# Mutating a minibinder against a Dictyobacter UspA domain-containing protein

The target is a UspA domain-containing protein from Dictyobacter, possibly just one domain of it.

Target sequence: MRRLLLPFTHGIDGTAIEYALIFARQTQSTLVVGSWLAHPTLGKPGRPLLGHIEQSKDFLALTGYKAKRFHVPVEPVELYSVDSAKSMQVLAREMDCDAILLFMRKDKVLLISKEEMQQLLRNSHTPLLIVRLPGRYPAWQKFKAWSIAWLQRMHRSTRERPVLMPHSY

Starting minibinder: RNRVRVRIITRPDLSEALENAVFDDDGEVRPLEELLAEDGEPDFDVFIVLPPGSTLTPTARFFAEAIREALAR

A model of the two together, with the target as the first chain:
Amino acid sequence: MRRLLLPFTHGIDGTAIEYALIFARQTQSTLVVGSWLAHPTLGKPGRPLLGHIEQSKDFLALTGYKAKRFHVPVEPVELYSVDSAKSMQVLAREMDCDAILLFMRKDKVLLISKEEMQQLLRNSHTPLLIVRLPGRYPAWQKFKAWSIAWLQRMHRSTRERPVLMPHSY
Amino acid sequence: RNRVRVRIITRPDLSEALENAVFDDDGEVRPLEELLAEDGEPDFDVFIVLPPGSTLTPTARFFAEAIREALAR
């Protein structure tokens, strides 16, 4: 079974979550959903802020709820680390993830910080799947509706494939 | 219909391009946007970044095809 890591440190983005689920479904993958409790850069040893705990819980709950609608298995993980980017690499390795899913728009990185993405780009030993999403016009709602319809067609026509691998090209 | 561009890149090649993006002080991911603008703008632009020393694998090709199919709708 393929595993894909969806990392989160801050900034819930429902569109990015839905595209992660669409891709996990398309590849028949389990989505490892990792939430890192933010550690301040300075001075605050060992204690996550209450707002970060609440955001982590909200992210994991929202992703779990949407994953049920998309029929995607999820493995939720909540972590605390002083170096979240390194921790993401370690988790991806320990859970045998085939890739780490990363999302961005023209103006910002989604779900994780720019600094975390930079560190992953420099140091990751797990493949990275980086997706630039289109703008936030009402078109994302059309994509949401389309994605649900697409999954319904896949679900209706889905039978477990024979043991043959998909064509690789 | 969405235009989707998927590129498979070994990290050393992408590292130079994304270092420029990382070092841009505007707070945007500009070098990635500049690469897109030079080739025309797809609706989705996707990079599959492989670790150093990796070769193109059947799994990476499978992911590229799966992403294109999923996003092109």
């Amino acid at each position: 079974m393929r595993r894909l890591l969806l990392p989160f440190t801050h900034g819930i983005d429902g569109t990015a979550i839905e595209y992660a689920l669409i891709f996990a479904r398309q590849t028949q993958s389990t989505l490892v959903v990792g939430s890192w409790l933010a550690h301040p850069t300075l001075g605050k040893p060992g204690r996550p802020l209450l707002g970060h705990i609440e955001q982590s819980k909200d992210f994991l709950a929202l992703t779990g709820y949407k994953a049920k609608r998309f029929h995607v298995p999820v493995e939720p993980v909540e972590l605390y680390s002083v170096d979240s980017a390194k921790s993401m690499q370690v988790l991806a390795r320990e859970m045998d993830c085939d890739a780490i899913l990363l999302f961005m728009r023209k103006d910002k990185v989604l779900l994780i910080s720019k600094e975390e993405m930079q560190q992953l780009l420099r140091n990751s030993h797990t493949p990275l799947l980086i997706v630039r999403l289109p703008g936030r016009y009402p078109a994302w709602q059309k994509f949401k509706a389309w994605s649900i319809a697409w999954l319904q067609r896949m679900h209706r026509s889905t039978r477990e494939r024979p043991v043959l691998m998909p064509h690789s090209y | 219909r969405n235009r989707v561009r998927v590129r498979i890149i070994t990290r050393p090649d992408l590292s130079e391009a994304l270092e420029n993006a990382v070092f841009d002080d505007d707070g945007e991911v500009r070098p990635l946007e500049e690469l897109l603008a030079e080739d025309g703008e797809p609706d989705f632009d996707v990079f599959i970044v492989l670790p150093p020393g990796s070769t193109l694998t059947p799994t990476a090709r499978f992911f590229a095809e799966a992403i294109r199919e999923a996003l092109a709708r």

Every structure and binding effect described here is inferred by computation, not observed in an experiment.

## F47W, P52Y, F63Y and A70H

In the starting binder, F47 pairs its backbone with target I130, and loop residue P52 grazes target S124. On the second helix, F63 rests against target R2, L4, F23, T27, D98 and L129, and A70 against target Q26. Do F47W, P52Y, F63Y and A70H render the binder less effective at binding the target?

Result: Yes, it is predicted to be far less effective. W47 adds side-chain contact with target I130, Y63 hydrogen-bonds to target D98 but leaves R2, H70 reaches target I22, and Y52 sits free. These contacts do not explain the loss, and the starting design remains the current lead.

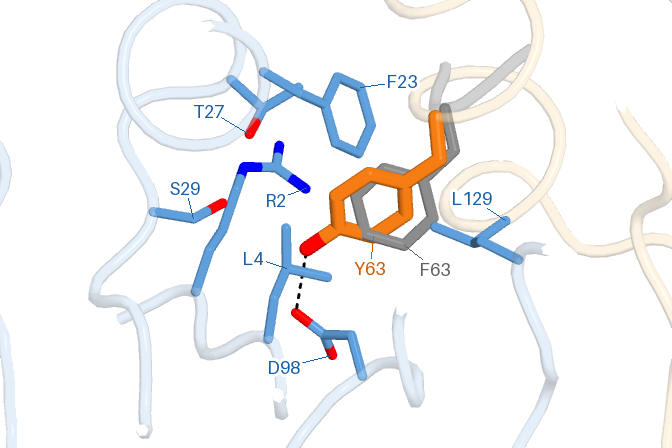
F63Y near target L4, F23, T27, D98 and L129, with the old side chain gray, the new one orange and target residues blue. These views use one predicted model apiece and draw its polar contacts as dashes; the discussion ignores those that don't recur across predictions.

## A66K, E69L, L71W and R73Y

On the binder's second helix, A66 brushes target F23, Q26 and T27, E69 hydrogen-bonds to target Q26, and L71 leans on target Y19. The terminal R73 meets target W150. With A66K, E69L, L71W and R73Y, does the binder become less sticky?

Result: Yes, much less sticky in the prediction. K66 touches target T27 and W71 spreads over target Y19, F23 and V131, while L69 and Y73 make no lasting contact. The binder repositions, perhaps because the larger side chains keep the helix from sitting close.

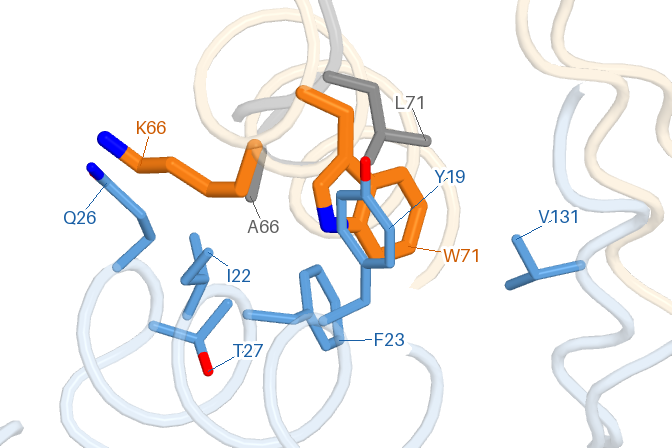
L71W and A66K with target Y19, F23, T27 and V131.

## F44I, F62T, I67W and R73V

F44, on the binder's third strand, nestles among target Y19, L133, P134 and F143. Binder F62 lies against target R2 and T27, I67 against target F23 and L129, and R73 against target W150. Is the variant with F44I, F62T, I67W and R73V predicted to bind more strongly?

Result: No, it appears to bind more weakly. The binder settles differently: I44 keeps only target Y19, T62 disengages, and V73 skims target W146 and R153. W67 trades target L129 for Y19 and V131. Losing the packing of both phenylalanines may outweigh what the tryptophan adds.

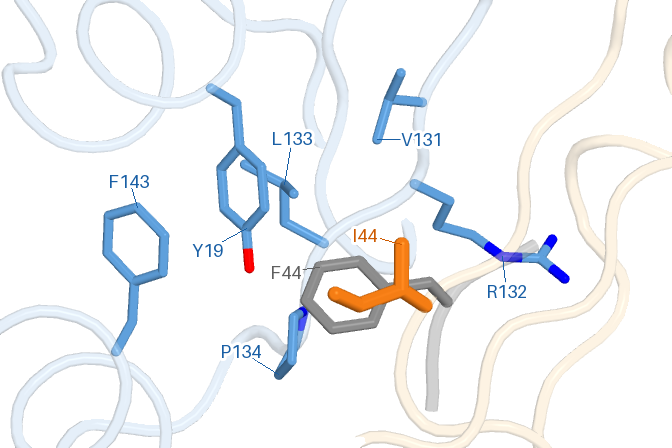
F44I with target Y19, L133, P134 and F143.

## F47I, L50F, F63S and I67V

The binder's third strand meets target I130 through F47 and target P127 through L50. Its F63 and I67 cover the patch around target F23 and L129. Do F47I, L50F, F63S and I67V make binding less effective?

Result: Yes, predicted binding falls sharply, and no reliable complex emerges. Serine and valine would cover less of that hydrophobic patch, a plausible cause, though the strand mutations could also contribute.

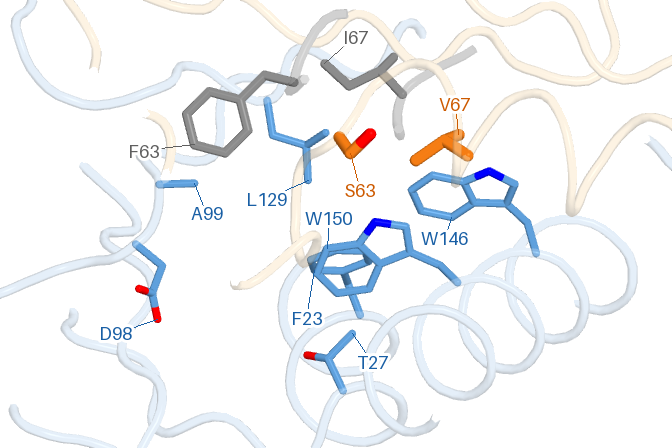
F63S and I67V with target F23, T27, D98 and L129.

## R11P, E33Y, R61E and E65R

Binder R11, in a loop, and R61 and E65, on the second helix, have no regular partners on the target. E33, on the second strand, only grazes target R132. Does the variant with R11P, E33Y, R61E and E65R become less sticky?

Result: No, it is predicted to be about equally sticky, so the current lead stays. None of the new residues engages the target, which probably explains why even charge reversals matter little here.

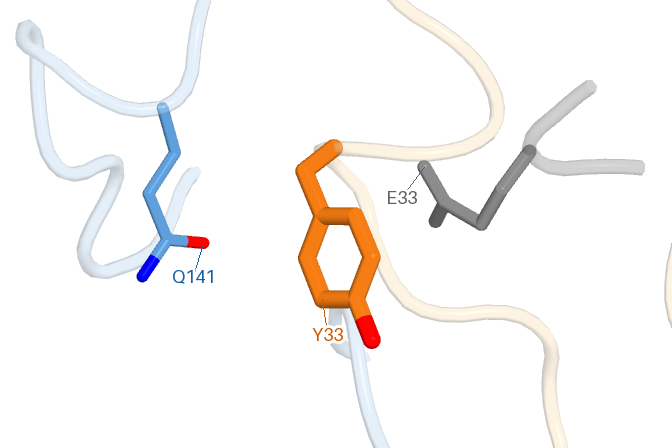
E33Y near target Q141, with the old binder overlaid on the new pose.

## D43E, V46L, F47M and F62L

Binder loop residue D43 lightly touches target R132, L133 and P134. On the adjoining strand, V46 contacts target V131 and F47 pairs with target I130, while helical F62 meets target R2 and T27. Is the variant with D43E, V46L, F47M and F62L predicted to bind more strongly?

Result: No, it appears far weaker, with no dependable placement on the target. The mutations preserve charge and hydrophobic character, so side-chain shape may be what matters.

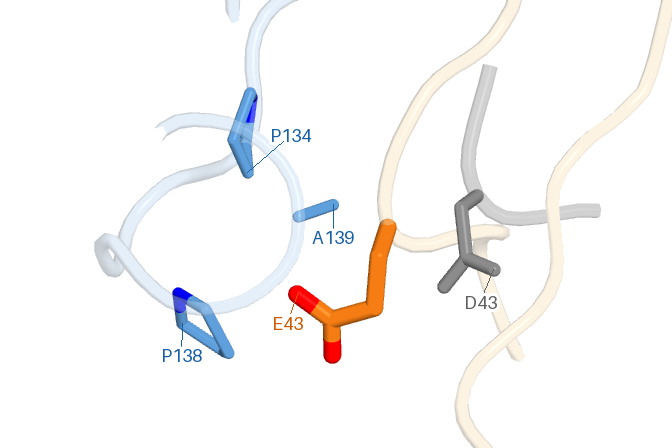
D43E near target P134, P138 and A139.

## V22S, A66L and L71W

V22, on the binder's first helix, does not consistently reach the target. On the second, A66 sits just off target F23, Q26 and T27, and L71 touches target Y19. Do V22S, A66L and L71W render the binder less effective?

Result: Yes, far less effective by prediction, and its position becomes uncertain. Positions 66 and 71 have again been enlarged together, so crowding is a reasonable suspicion, though serine might also unsettle the first helix.

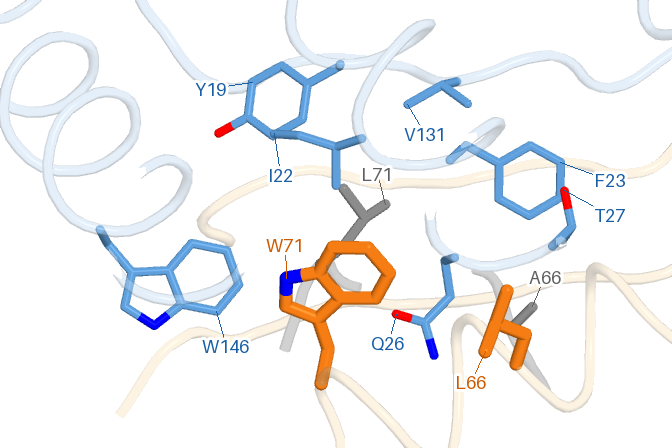
L71W and A66L overlaid on the earlier design's pose, with target Y19, F23, Q26 and T27.

## D45S, E65M and A66L

Binder strand residue D45 lies against target R132 and pairs with its backbone. Binder E65 is free of the target, and A66 is at the edge of contact with target F23, Q26 and T27. With D45S, E65M and A66L, does the binder become less sticky?

Result: Yes, it is expected to be much less sticky, and no convincing complex forms. A66L recurs, consistent with limited room there, but removing an acid beside the positively charged target R132 could also hurt.

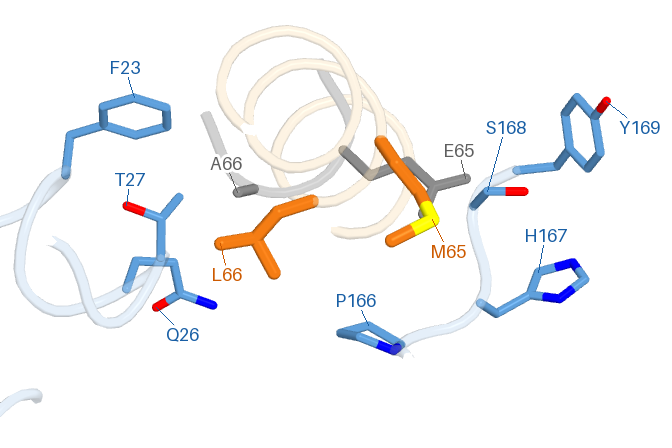
A66L and E65M with target F23, Q26, T27 and P166 to Y169.

## N2I, L14Y, L18E and L50R

In the binder's loops, N2 brushes target F143 and L14 brushes target L121. Binder L18, on the first helix, rests on target L121, and L50 on target P127. Is the variant with N2I, L14Y, L18E and L50R predicted to bind more strongly?

Result: No, it appears weaker. The binder moves and I2 finds target W146, but Y14, E18 and R50 all lack stable partners. Charged side chains are likely poor substitutes for leucines that cover nonpolar surface.

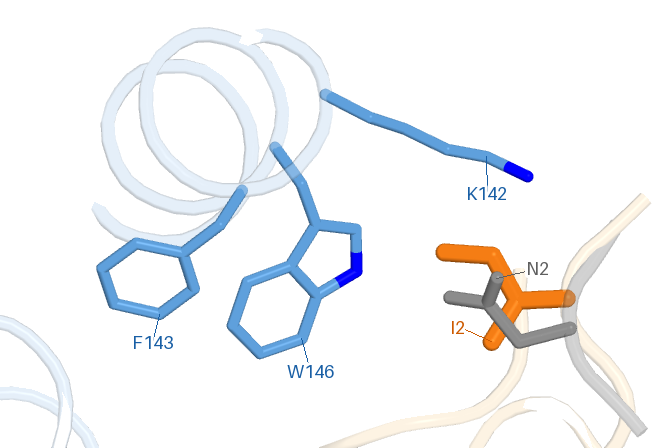
N2I with target K142, F143 and W146.

## F23Y, D43A, F44Y and L71M

The binder's own F23, on its first helix, makes no lasting target contact, and D43 only skims target R132 to P134. Binder F44 and L71 share target Y19, with F44 also reaching target L133, P134 and F143. Do F23Y, D43A, F44Y and L71M make binding less effective?

Result: Yes, the predicted drop is large, and the binder cannot be placed with confidence. A hydroxyl at position 44 may suit those largely nonpolar surroundings poorly, but its effect is not isolated.

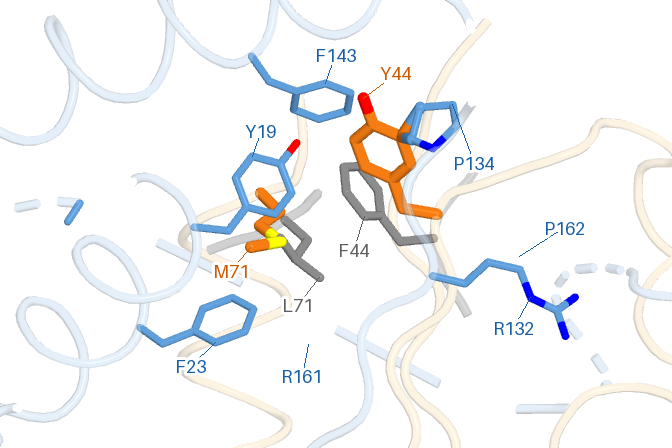
F44Y and L71M with target Y19, F23, P134 and F143.

## F47Y, P51R and R61A

Binder F47 pairs with target I130, and P51, just past the same strand, sits against target H125, T126 and P127. Binder R61 has no partner. Does the variant with F47Y, P51R and R61A become less sticky?

Result: Yes, far less sticky as modelled. Yet Y47 keeps its pairing, R51 hydrogen-bonds to the backbone of target L121, R122 and S124, and salt bridges appear elsewhere. These gains leave the decline unexplained, although proline's rigidity or its fit against target P127 may be missed.

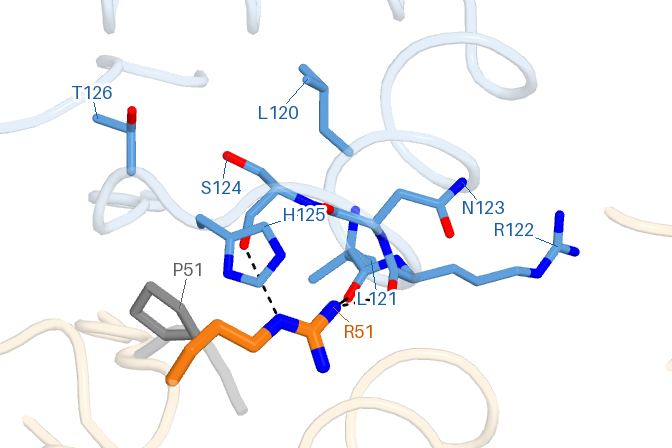
P51R beside target L120 through T126.

## R11N, V49E and E65N

V49, on the binder's third strand, forms backbone hydrogen bonding with target L128. Binder R11 and E65 do not engage the target. Is the variant with R11N, V49E and E65N predicted to bind more strongly?

Result: No, it appears much weaker and yields no trustworthy complex. Positions 11 and 65 tolerated other mutations earlier, so suspicion falls on V49E, which would put a charge beside the target's hydrophobic strand.

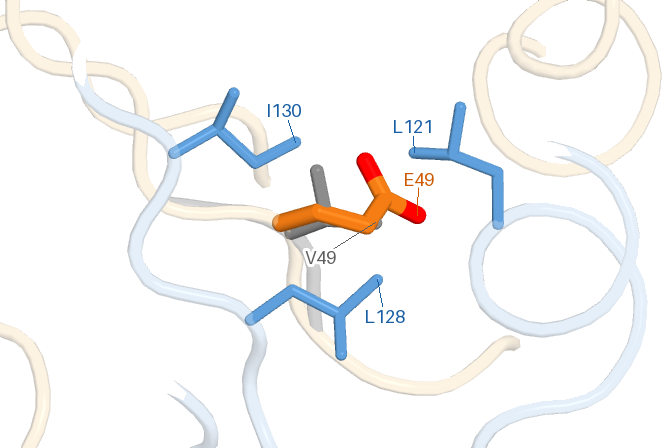
V49E with target L121, L128 and I130.

## F23L, P42N, D45E and F63Y

Binder F23 is unengaged, while the backbones of P42 and D45 hydrogen-bond to target R132. Binder F63 occupies the site lined by target R2, L4, F23, T27, D98 and L129. Do F23L, P42N, D45E and F63Y render the binder less effective?

Result: No, it is predicted to be more effective, and this variant becomes the current lead with all four mutations. In a new orientation, E45 keeps its hold on target R132, L23 and N42 sit free, and binder R11 and L32 reach target L121. Y63 leaves target R2 and F23 but hydrogen-bonds to D98. That bond may help, but it also formed in the much weaker first variant, so it does not ensure a gain.

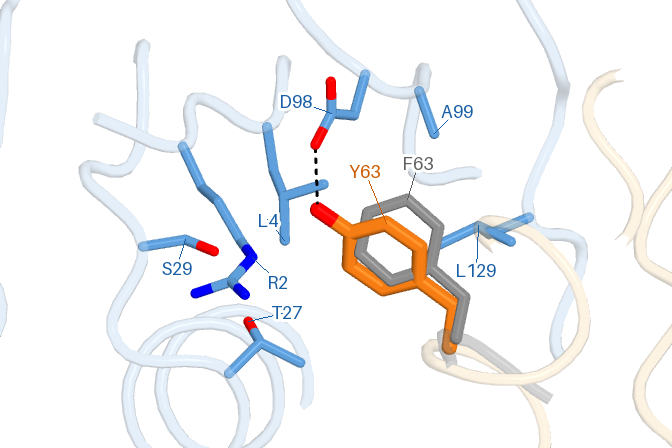
F63Y with target L4, T27, D98 and L129.

## D25G, L36H and R73A

In the current lead, L36 on the second strand lies against target M104 and I130, and its backbone hydrogen-bonds to target R132. Binder loop residues D25 and R73 have no regular partners. With D25G, L36H and R73A, does the binder become less sticky?

Result: No, it is predicted to become stickier, and the current lead takes on all three mutations. H36 leaves the interface, G25 grazes target R132, and A73 grazes target W146 and R153. The binder rearranges: R11 and L32 release target L121, L18 and E19 take it up, and E19 hydrogen-bonds to target Q118. The gain may therefore be indirect, arising from a better-seated first helix.

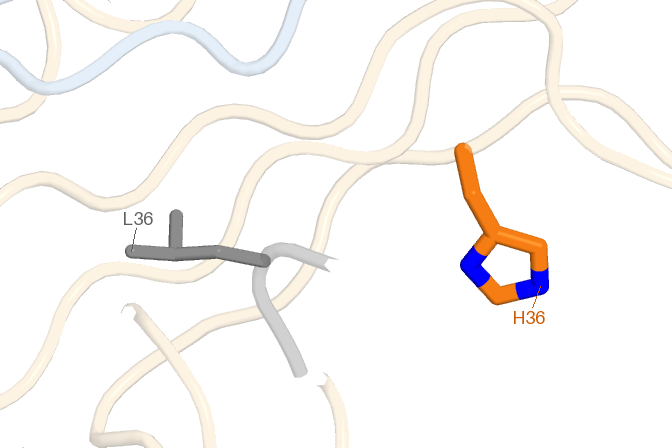
L36H, with the old binder overlaid on the new pose and no target residue close enough to draw.

## I9V, D39P and R68L

None of binder I9 on the first strand, D39 in a loop and R68 on the second helix holds on to the target. Is the variant with I9V, D39P and R68L predicted to bind more strongly?

Result: No, it appears far weaker. The new residues also stay clear of the target, but binder R11 loses its packing against target N123, E19 its hydrogen bond to target Q118, and L23 its contact with target L121. The mutations may disturb the fold that presents these residues.

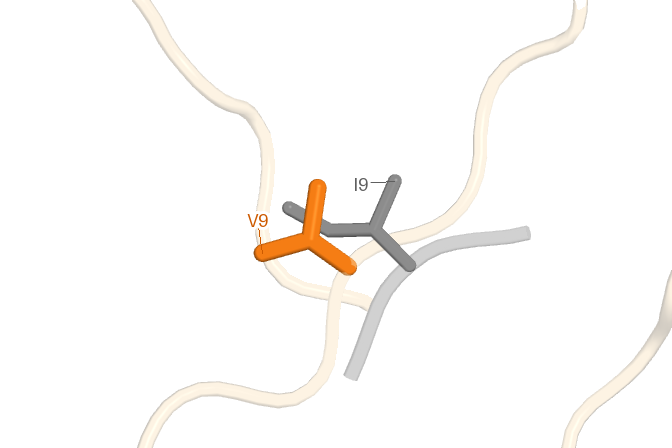
I9V, with no target residue close enough to draw.

## L23F, F44Y, E45R and V49P

Binder L23 now fits against target K114, M117, Q118 and L121, and F44 against target Y19, L133 and P134. Binder E45 pairs with target R132 and forms a salt bridge to it, while V49 pairs with and leans on target L128. Do L23F, F44Y, E45R and V49P make binding less effective?

Result: Yes, predicted binding is far poorer, and no credible complex is found. Arginine would set like charges together, and proline lacks the backbone NH used in strand pairing. Either could undermine the interface, as could the aromatic mutations.

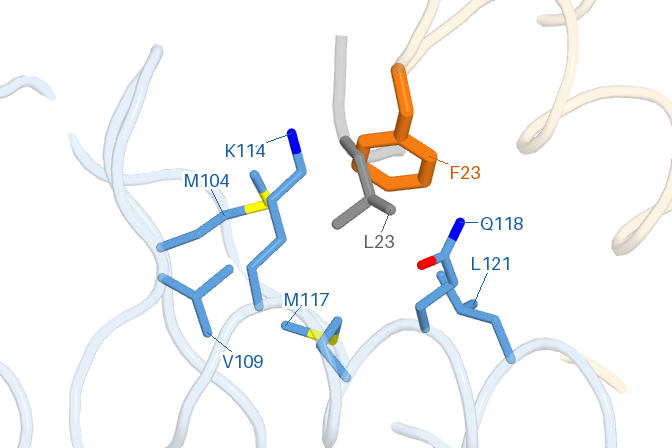
L23F overlaid on the earlier design's pose, with target K114, M117, Q118 and L121.

## S15R, L50F, F62M and A70R

S15, on the binder's first helix, brushes target L121 and R122. Binder L50 contacts target P127, F62 target R2 and T27, and A70 target F23 and Q26. Does the variant with S15R, L50F, F62M and A70R become less sticky?

Result: Yes, it is expected to be much less sticky. F50 keeps target P127 and R15 skims target L121, but M62 lets go and R70 turns to target W150. The binder is displaced, and R11 loses contacts along target R122 to S124. Arginine may be too large for the space alanine filled.

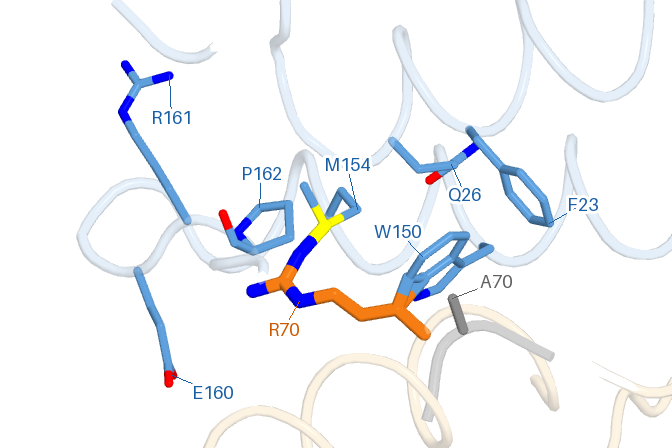
A70R with target F23, Q26 and W150.

## R11G, E19S, L23F and A73R

Binder R11 lies along target R122 and N123 and hydrogen-bonds to the backbone of N123 and S124. Binder E19 hydrogen-bonds to target Q118, touches L121 and forms a salt bridge with R122. Binder L23 covers target K114, M117, Q118 and L121, and A73 grazes target W146 and R153. Is the variant with R11G, E19S, L23F and A73R predicted to bind more strongly?

Result: No, it appears far weaker. F23 extends to target M104 and V109, and the backbone of R73 bonds to target W146, but G11 detaches and S19 keeps only faint contact. The lost polar interactions probably outweigh the added packing. Position 11, tolerant in the starting design, now seems to matter.

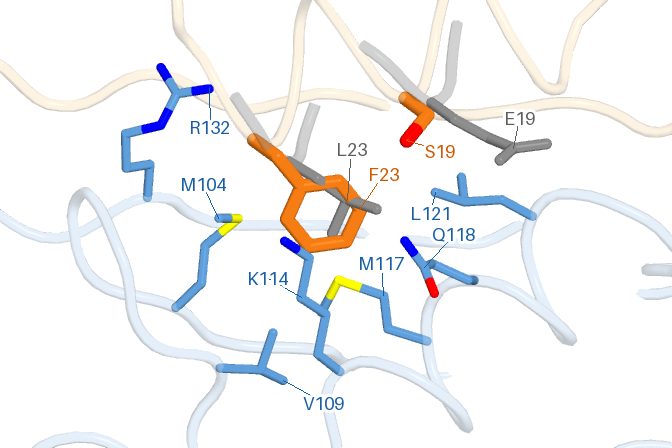
L23F and E19S with target M104, V109, K114, M117, Q118 and L121.

## The final design

The best design overall carries F23L, D25G, L36H, P42N, D45E, F63Y and R73A. It is predicted to bind far better than the start, with a confidently modelled interface.

Final sequence: RNRVRVRIITRPDLSEALENAVLDGDGEVRPLEELHAEDGENDFEVFIVLPPGSTLTPTARFYAEAIREALAA

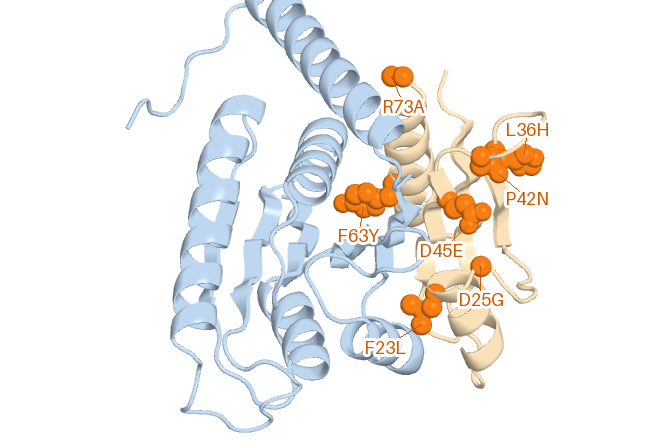
The whole final complex, with the target pale blue, the binder pale orange and side chains that differ from the start as orange spheres.

## What the predictions favor for this target

Because mutations always came in groups, these preferences are inferences. The predictions favor a binder strand whose positions 45, 47 and 49 pair with the backbone of target R132, I130 and L128. Position 45 suits an acid and 49 a nonpolar residue that can pair. Every variant replacing F47 fares much worse, though the contacts do not show why. Hydrophobic F44, V46, I48, L50 and P51 complete this edge.

The binder's second helix covers the surface around target Y19, F23, T27 and L129. It favors aromatics at 62 and 63, with tyrosine able to bond to target D98, aliphatic residues at 67 and 71, and alanines at 66 and 70.

On the first helix, nonpolar L18, V22 and L23 gather around target L121, while acidic E19 and D24 meet target R122 and K114. Binder R11 adds hydrogen bonds to the neighbouring target loop.

The predictions argue against bulk at 66 and 70, charges on nonpolar patches and proline in the paired strand. They also warn against assuming that extra contacts always help, or that residues away from the interface are free to change.